# Tuning a minibinder against a bacterial ABM domain protein

The target was a bacterial ABM domain-containing protein, possibly one domain of a longer chain, and the design was a 76-residue minibinder.

Target sequence: MRRARQFLSLAAPPVYSRFMTAPVLEIAMLNVRPGQTAEFEAAFAQAGRLIASIPGYRRHELQRCLEDAHKYVLLVWWDTLEAHTVGFRGSAEYGQWRALLHHFYDPFPVVEHFVPVTLPNS

Starting binder: QRSRRSAAEEFEELLRQLDDPDARRQGRQQFRYRERRLGGDPRALRELVRQVRAAMARSTSSEERYRRLARIFGFQ

A model of the two together, with the target as the first chain:
Amino acid sequence: MRRARQFLSLAAPPVYSRFMTAPVLEIAMLNVRPGQTAEFEAAFAQAGRLIASIPGYRRHELQRCLEDAHKYVLLVWWDTLEAHTVGFRGSAEYGQWRALLHHFYDPFPVVEHFVPVTLPNS
Amino acid sequence: QRSRRSAAEEFEELLRQLDDPDARRQGRQQFRYRERRLGGDPRALRELVRQVRAAMARSTSSEERYRRLARIFGFQ
Repeated sequence: MRRARQFLSLAAPPVYSRFMTAPVLEIAMLNVRPGQTAEFEAAFAQAGRLIASIPGYRRHELQRCLEDAHKYVLLVWWDTLEAHTVGFRGSAEYGQWRALLHHFYDPFPVVEHFVPVTLPNS
Repeated sequence: QRSRRSAAEEFEELLRQLDDPDARRQGRQQFRYRERRLGGDPRALRELVRQVRAAMARSTSSEERYRRLARIFGFQ
């Protein structure tokens, strides 16, 4: 059954749509070892499917730094902070993510989380 | 043990419970980052090490110790 398409064709997105709450943005700067960027990008294509399977995941982006060809930013949007920090980090998929990706990094990334700010008079 | 060890020295001891050298290196880098954010505050650093020690004591494998460390420090 195409449950999501039925809701889109007849009404607003389903009640449990991942857009019901303000997203939490995970950001990490990734410094990939020189000469390994092609392998890293291939591994990330596989790893992206792992994180995308986690409850509370909304979407992600991997972007290359223009000033440093070995540096990337990873952006991941989550329903809640705990979907990332408890759900993903406690999952079997996190173990596979670590095995695929962590050996590329020097230094290892720092992770921070952000929420939207409502600006006055905007 | 004749003198009180620093939080950093105690943390290094705890990292030896991880089998993976890359995991130990990651832990050192993350501890140094946290130390800078805490302004080197010795009470805050002792509490962090206490939290890590308690989490590792509950663990039965190197992988579980890594996972608990990852949660405390927020590893990628």

The site combined a helical stretch of the target (Arg89, Tyr94, Trp97, Arg98, His102, His103), the loop from Tyr105 to Val111, strand residue Glu112 and Arg33 from another loop. Every structure and outcome here was predicted by computer, with no experimental check. Each step modified the best design so far, called the template.

## Step 1: R25E

Binder Arg25, in helix 2, formed a salt bridge with target Asp106 and lay against Phe108, near the like-charged Arg33. The predicted verdict on R25E was much worse binding. No reliable complex emerged, plausibly because glutamate put a negative charge beside Asp106.

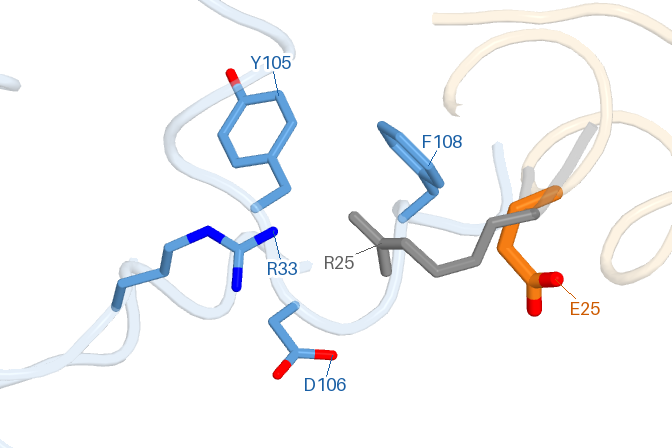
R25E near target Arg33, Asp106 and Phe108, with the old side chain gray, the new one orange and target residues blue. In every panel, a dashed line is a polar contact in that particular model; only those that persist from model to model count as bonds in the text.

## Step 2: Q29D and R67Q

Binder Gln29 touched target Pro107 and hydrogen-bonded to the Phe108 backbone. Binder Arg67, in helix 4, bonded to the backbone of target Arg89 and Ser91 and rested on Tyr94.

With both substitutions, the modelled complex strengthened, and this became the template. Asp29 kept the backbone bond and added contact with Phe108, despite nearby Asp106, while Gln67 only grazed the target. Removing positive charge near Arg89 may have helped, but neither substitution was isolated.

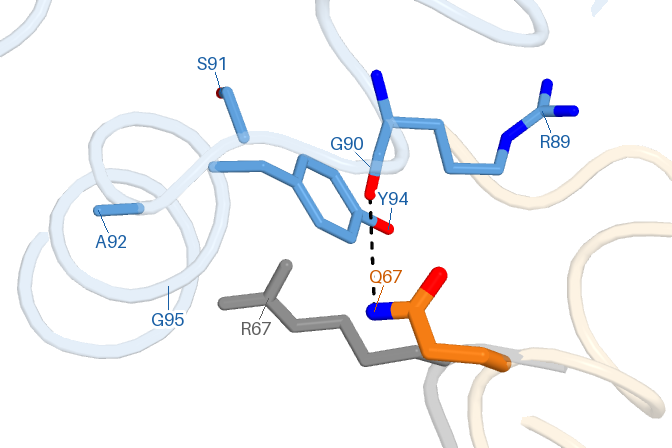
R67Q beside target Arg89, Ser91 and Tyr94.

## Step 3: Q76P

The binder's terminal Gln76 made backbone hydrogen bonds to target Tyr94 and His102 and contacted Trp97, Pro109 and Val111. Applied to the template, Q76P was predicted to be neutral and was not kept. Proline retained those bonds and traded Trp97 for His102 and Phe108, apparently an even exchange.

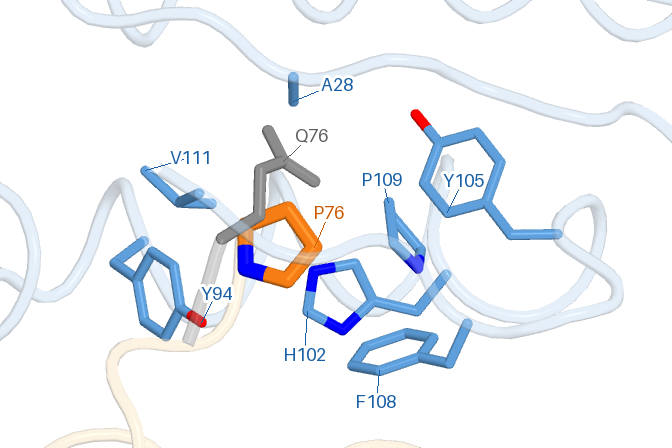
Q76P among target Tyr94, His102, Phe108, Pro109 and Val111.

## Step 4: D20I, E63I, R71E and F75R

Binder Asp20 and Glu63 formed salt bridges with target Arg98. Binder Arg71 brushed target Arg89, to which Phe75 bonded through its backbone.

This variant's predicted affinity came out far behind, with no dependable placement. Stripping Arg98 of its acidic partners was one possible cause among several.

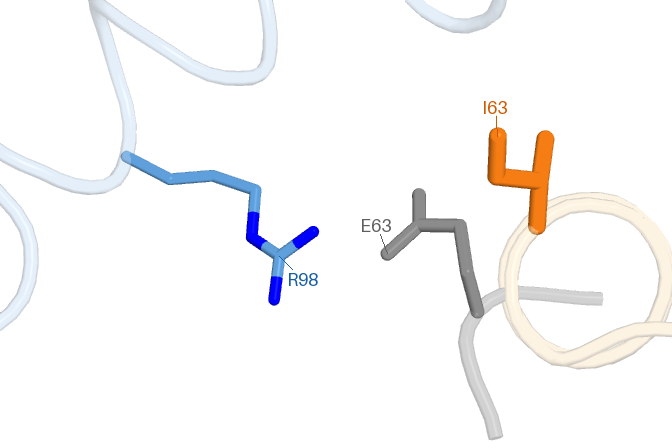
E63I beside target Arg98, with the variant laid onto the earlier design's pose.

## Step 5: Y33A, Q51E, F75Y and Q76P

Binder Tyr33 leaned on target Val110, and Gln51, in helix 3, had no lasting contact. Phe75 and Gln76 held target Arg89, Tyr94 and His102 through backbone bonds.

Predicted binding improved, and the whole set entered the template. Tyr75 added contacts with target His102 and Phe108, and Pro76 nestled among His102, Tyr105, Phe108, Pro109 and Val111. Ala33 hardly reached Val110, and Glu51 stayed clear. Binder Asp22 also paired with target Arg33. A snugger tail was a plausible explanation, although proline alone had been neutral.

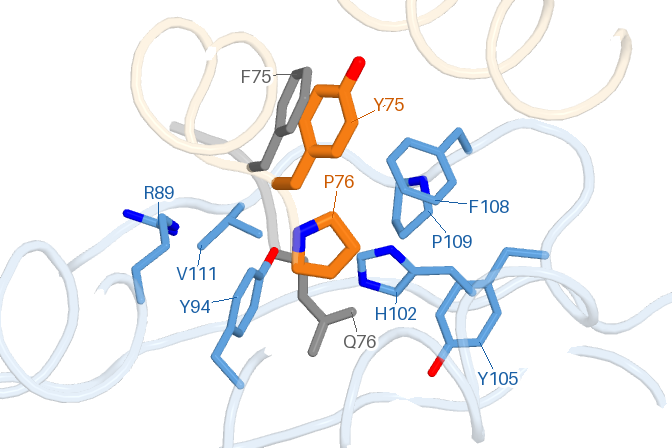
Q76P and F75Y against target Arg89, His102, Tyr105, Phe108 and Val111.

## Step 6: Y66F

Binder Tyr66, in helix 4, lay against target Arg98 and hydrogen-bonded to His102. After Y66F the modelled complex held about as before, so the template stayed. Phenylalanine kept the Arg98 contact, suggesting that the hydroxyl and its bond were dispensable.

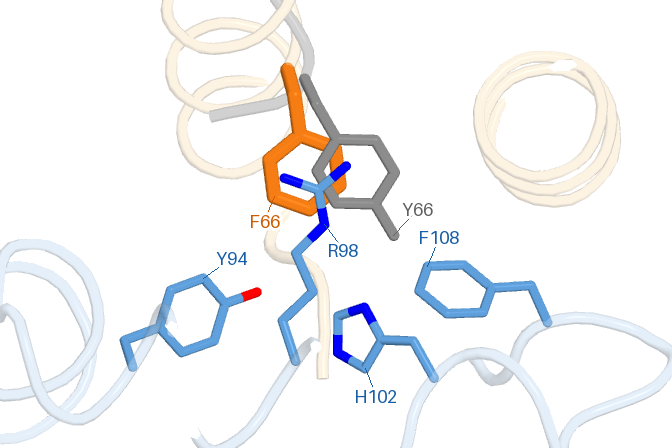
Y66F beside target Arg98 and His102.

## Step 7: R25S

Binder Arg25 now bonded to the target's Tyr105 backbone as well as pairing with Asp106. R25S was computed to be binding-neutral and was not adopted. Serine made no stable contact, so the arginine seemed optional. That suggested glutamate had suffered from repulsion in step 1, more than from the missing salt bridge.

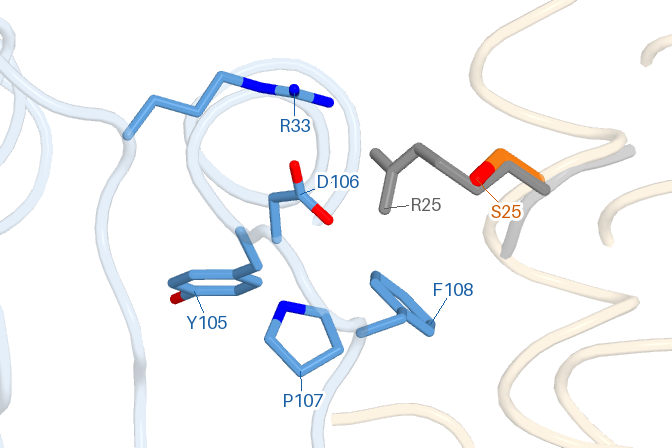
R25S near target Arg33, Tyr105 and Asp106.

## Step 8: A70K and G74D

Binder Ala70 sat just within reach of target Arg89 and Tyr94, while Gly74 bonded through its backbone to Arg89. In predicted affinity, the pair fell far behind the template, and no convincing pose was found. Larger, charged side chains may have crowded this close approach.

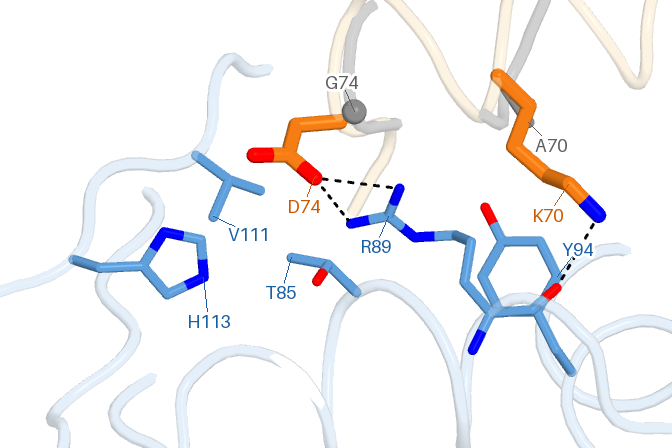
A70K and G74D near target Arg89, Tyr94 and Val111.

## Step 9: D29L and Y75L

Binder Asp29 contacted target Pro107 and Phe108, bonding to the latter's backbone. Binder Tyr75 lay against target His102 and Phe108 and bonded to Arg89.

Predicted binding worsened sharply, leaving no trustworthy complex. Leucine offered neither a polar group at 29 nor a flat ring at 75, and either loss could have mattered.

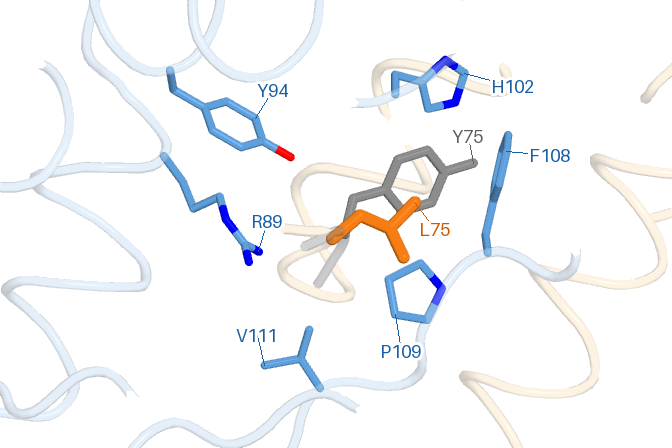
Y75L among target Arg89, His102 and Phe108.

## Step 10: Q26I, D29L, Q30M and Y66W

Binder Gln26, Asp29 and Gln30 all touched target Phe108 and bonded to the backbone at His102, Phe108 and Pro109, respectively. Binder Tyr66 met target Arg98 and His102.

These substitutions greatly weakened the modelled complex, which had no reliable arrangement. Hydrophobic replacements probably left the target's backbone without hydrogen-bond partners, though the bulky tryptophan could also have contributed.

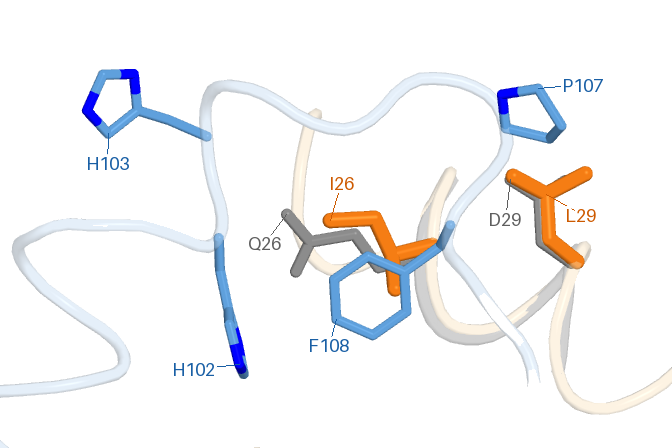
Q26I and D29L near target His102, Pro107 and Phe108, with the variant laid onto the earlier design's pose.

## Step 11: R71I

Binder Arg71, in helix 4, only skimmed target Arg89 and Gly90. R71I favored binding in the prediction and was carried forward. Isoleucine itself scarcely touched Arg89, but binder Gln67 gained contact with target Tyr94 and a hydrogen bond to Arg98. Removing a positive charge near Arg89 may have let the helix settle.

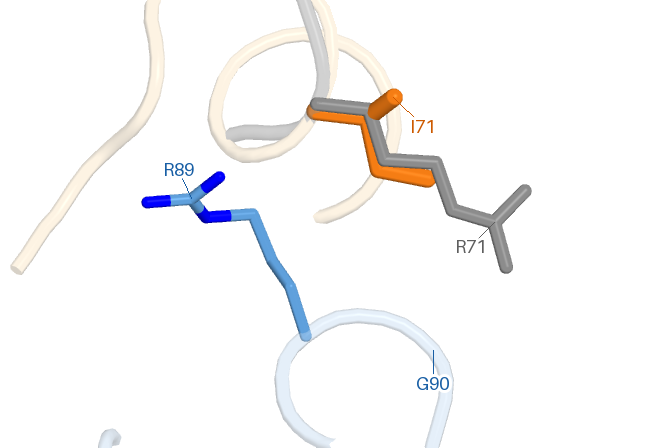
R71I beside target Arg89 and Gly90.

## Step 12: D29V

Binder Asp29 still touched target Pro107 and bonded to the Phe108 backbone. The valine variant's computed affinity came out behind. Val29 touched only Phe108, and binder Arg25 lost its bond to target Tyr105. The polar contact at 29 apparently outweighed any repulsion from target Asp106.

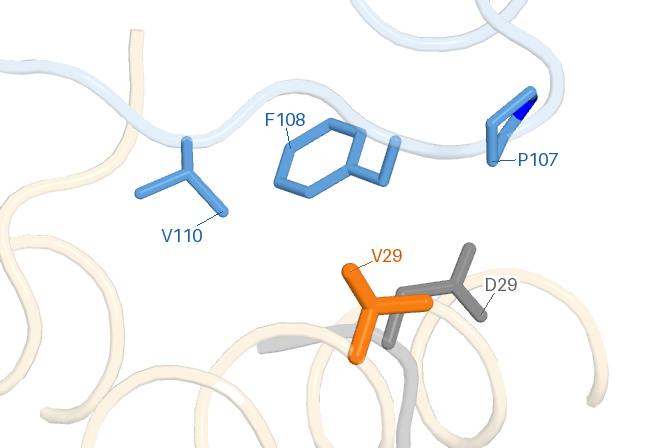
D29V beside target Pro107, Phe108 and Val110.

## Step 13: Q26N, R37E, E63Q and I71F

Binder Gln26 contacted target His102 and Phe108, while Ile71 grazed Arg89. Binder Arg37 and Glu63 formed salt bridges with target Glu112 and Arg98, respectively.

The predicted verdict was much poorer binding. Asn26 preserved its contacts and Phe71 brushed target Thr85, but both salt bridges vanished, as did the one between binder Arg25 and target Asp106. Lost charge pairing was a likely, though untested, cause.

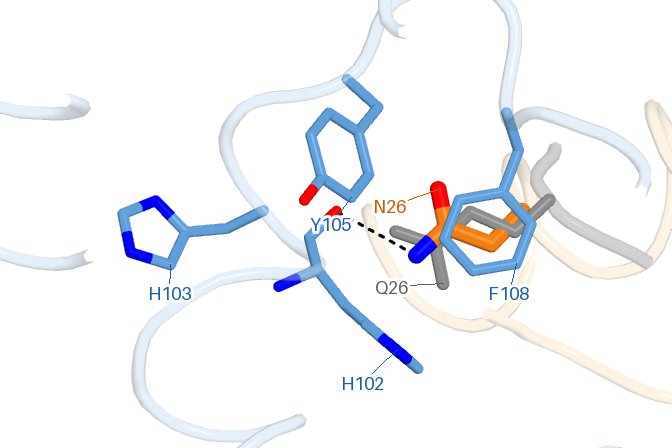
Q26N beside target His102 and Phe108.

## Step 14: P76Q

Binder Pro76 sat among target His102, Tyr105, Phe108, Pro109 and Val111. On restoring glutamine, the modelled complex weakened greatly.

Gln76 reached target Leu30, Leu74 and Trp97 and bonded to Tyr105, but binder Asp22 lost target Arg33, and Gln26 lost its bond to His102. The contacts did not explain so large a drop. Since the opposite swap had been neutral in step 3, proline's value probably depended on its surroundings, perhaps including Tyr75.

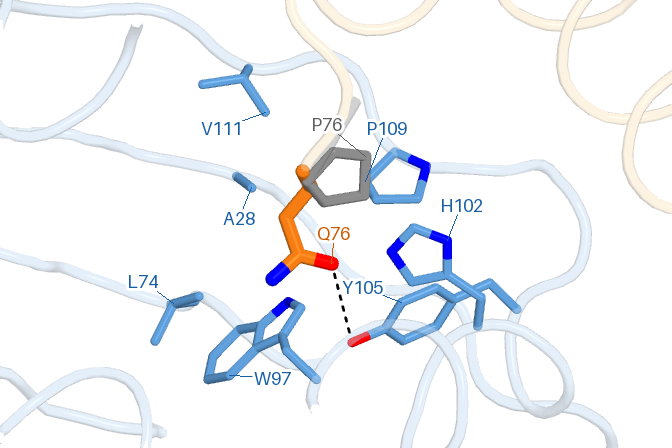
P76Q among target Leu74, Trp97, Tyr105 and Val111.

## Step 15: G74Q and Y75F

Binder Gly74 and Tyr75 both made backbone bonds to target Arg89, with the tyrosine also against His102 and Phe108. Together, the substitutions were predicted to disfavor binding. Phe75 kept tyrosine's contacts, whereas Gln74 lost its bond and merely grazed target Arg89, Val111 and His113. That hinted at a need for glycine's flexibility, without isolating it.

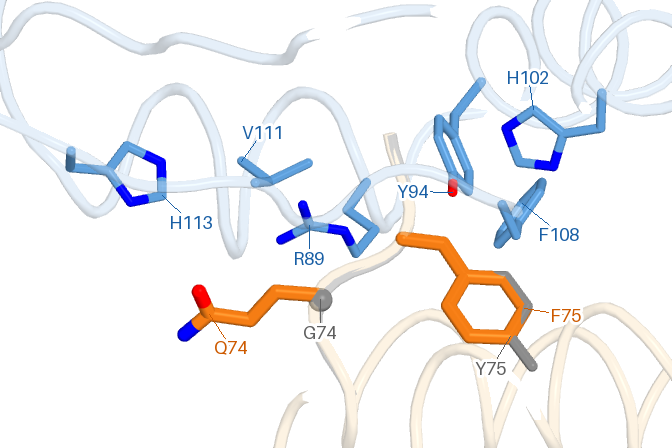
Y75F and G74Q near target Arg89, His102, Phe108 and His113.

## Step 16: E63R and Q67E

Binder Glu63 paired with target Arg98, while Gln67 bonded to Arg98 and the Arg89 backbone and rested on Tyr94. Set against the template, predicted affinity fell behind. Glu67 took over the salt bridge but lost Arg89 and Tyr94, and Arg63 hardly touched the like-charged Arg98. Moving the acid seemingly cost more than it returned.

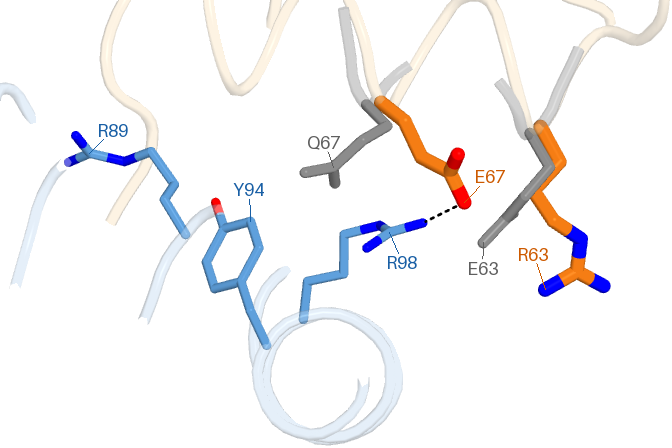
Q67E and E63R near target Arg89, Tyr94 and Arg98.

## Step 17: Q30K and Y75D

Binder Gln30 bonded to the target's Pro109 backbone and touched Phe108, and Tyr75 lay against His102 and Phe108. Predicted binding worsened markedly.

Lys30 lost the backbone bond. Asp75 kept its contacts and added a backbone bond to target Tyr94, but binder Pro76 slipped off His102 and Tyr105. Burying a charge in place of a ring may have been costly, as may the lost bond.

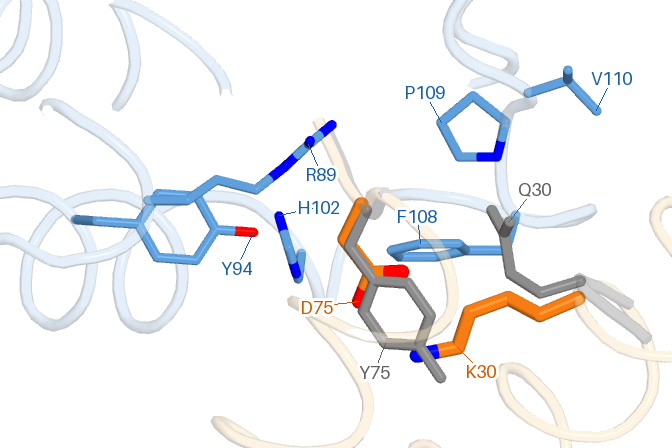
Y75D and Q30K near target Tyr94, His102, Phe108 and Pro109.

## Step 18: Q26R, R37F, Y75L and P76L

Binder Gln26 bonded to target His102, Arg37 paired with Glu112, and Tyr75 and Pro76 lay around His102 and Phe108. With these substitutions, the modelled complex weakened drastically and had no credible pose. Too many contact residues changed to single out a cause.

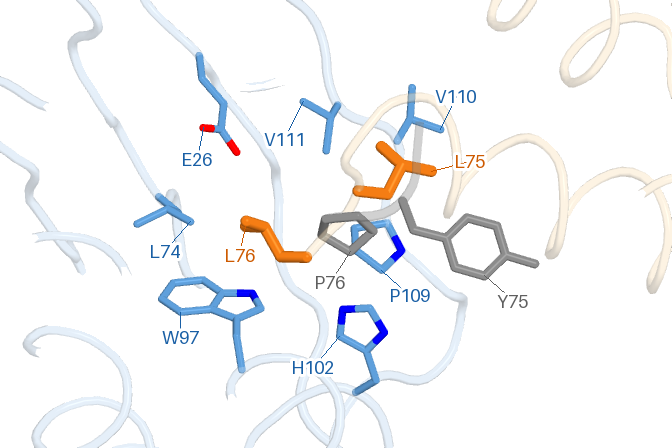
P76L and Y75L near target Trp97, His102, Pro109 and Val111.

## The final design and what this target wants

The best design came from step 11, carrying Q29D, Y33A, Q51E, R67Q, R71I, F75Y and Q76P. Its interface was modelled with confidence, and its predicted binding was far better than the starting binder's.

Final binder: QRSRRSAAEEFEELLRQLDDPDARRQGRDQFRARERRLGGDPRALRELVREVRAAMARSTSSEERYQRLAIIFGYP

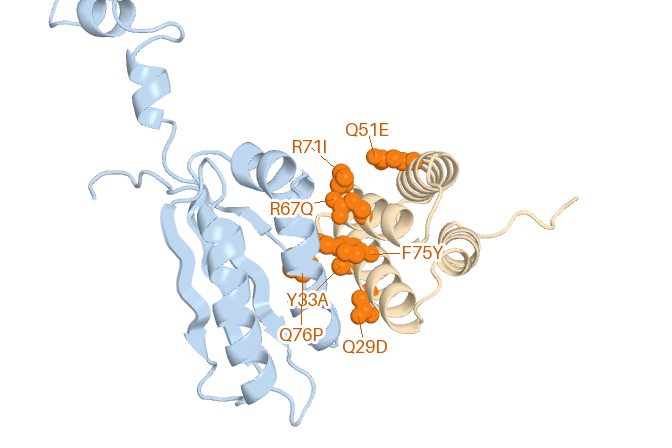
The final complex, with the target pale blue, the binder pale orange and side chains that differ from the start shown as orange spheres.

The predictions favored a binder tail of flexible Gly74, aromatic Tyr75 and compact Pro76, bonding through its backbone to target Arg89, Tyr94 and His102. Along helix 2, they favored polar side chains at 26, 29 and 30 that could bond to the target's backbone around Phe108. In helix 4, they favored a small residue at 70, glutamine at 67 and uncharged isoleucine at 71. Binder Asp22, Arg37 and Glu63 complemented target Arg33, Glu112 and Arg98.

Binder position 25 tolerated serine, and 66 tolerated phenylalanine. The clearest things to avoid, each tested alone, were glutamate at 25, valine at 29 and a return to glutamine at 76 in the finished design. Grouped substitutions also argued, less conclusively, against enlarging 70 or 74, removing the ring at 75 and breaking the salt bridges at 37 and 63.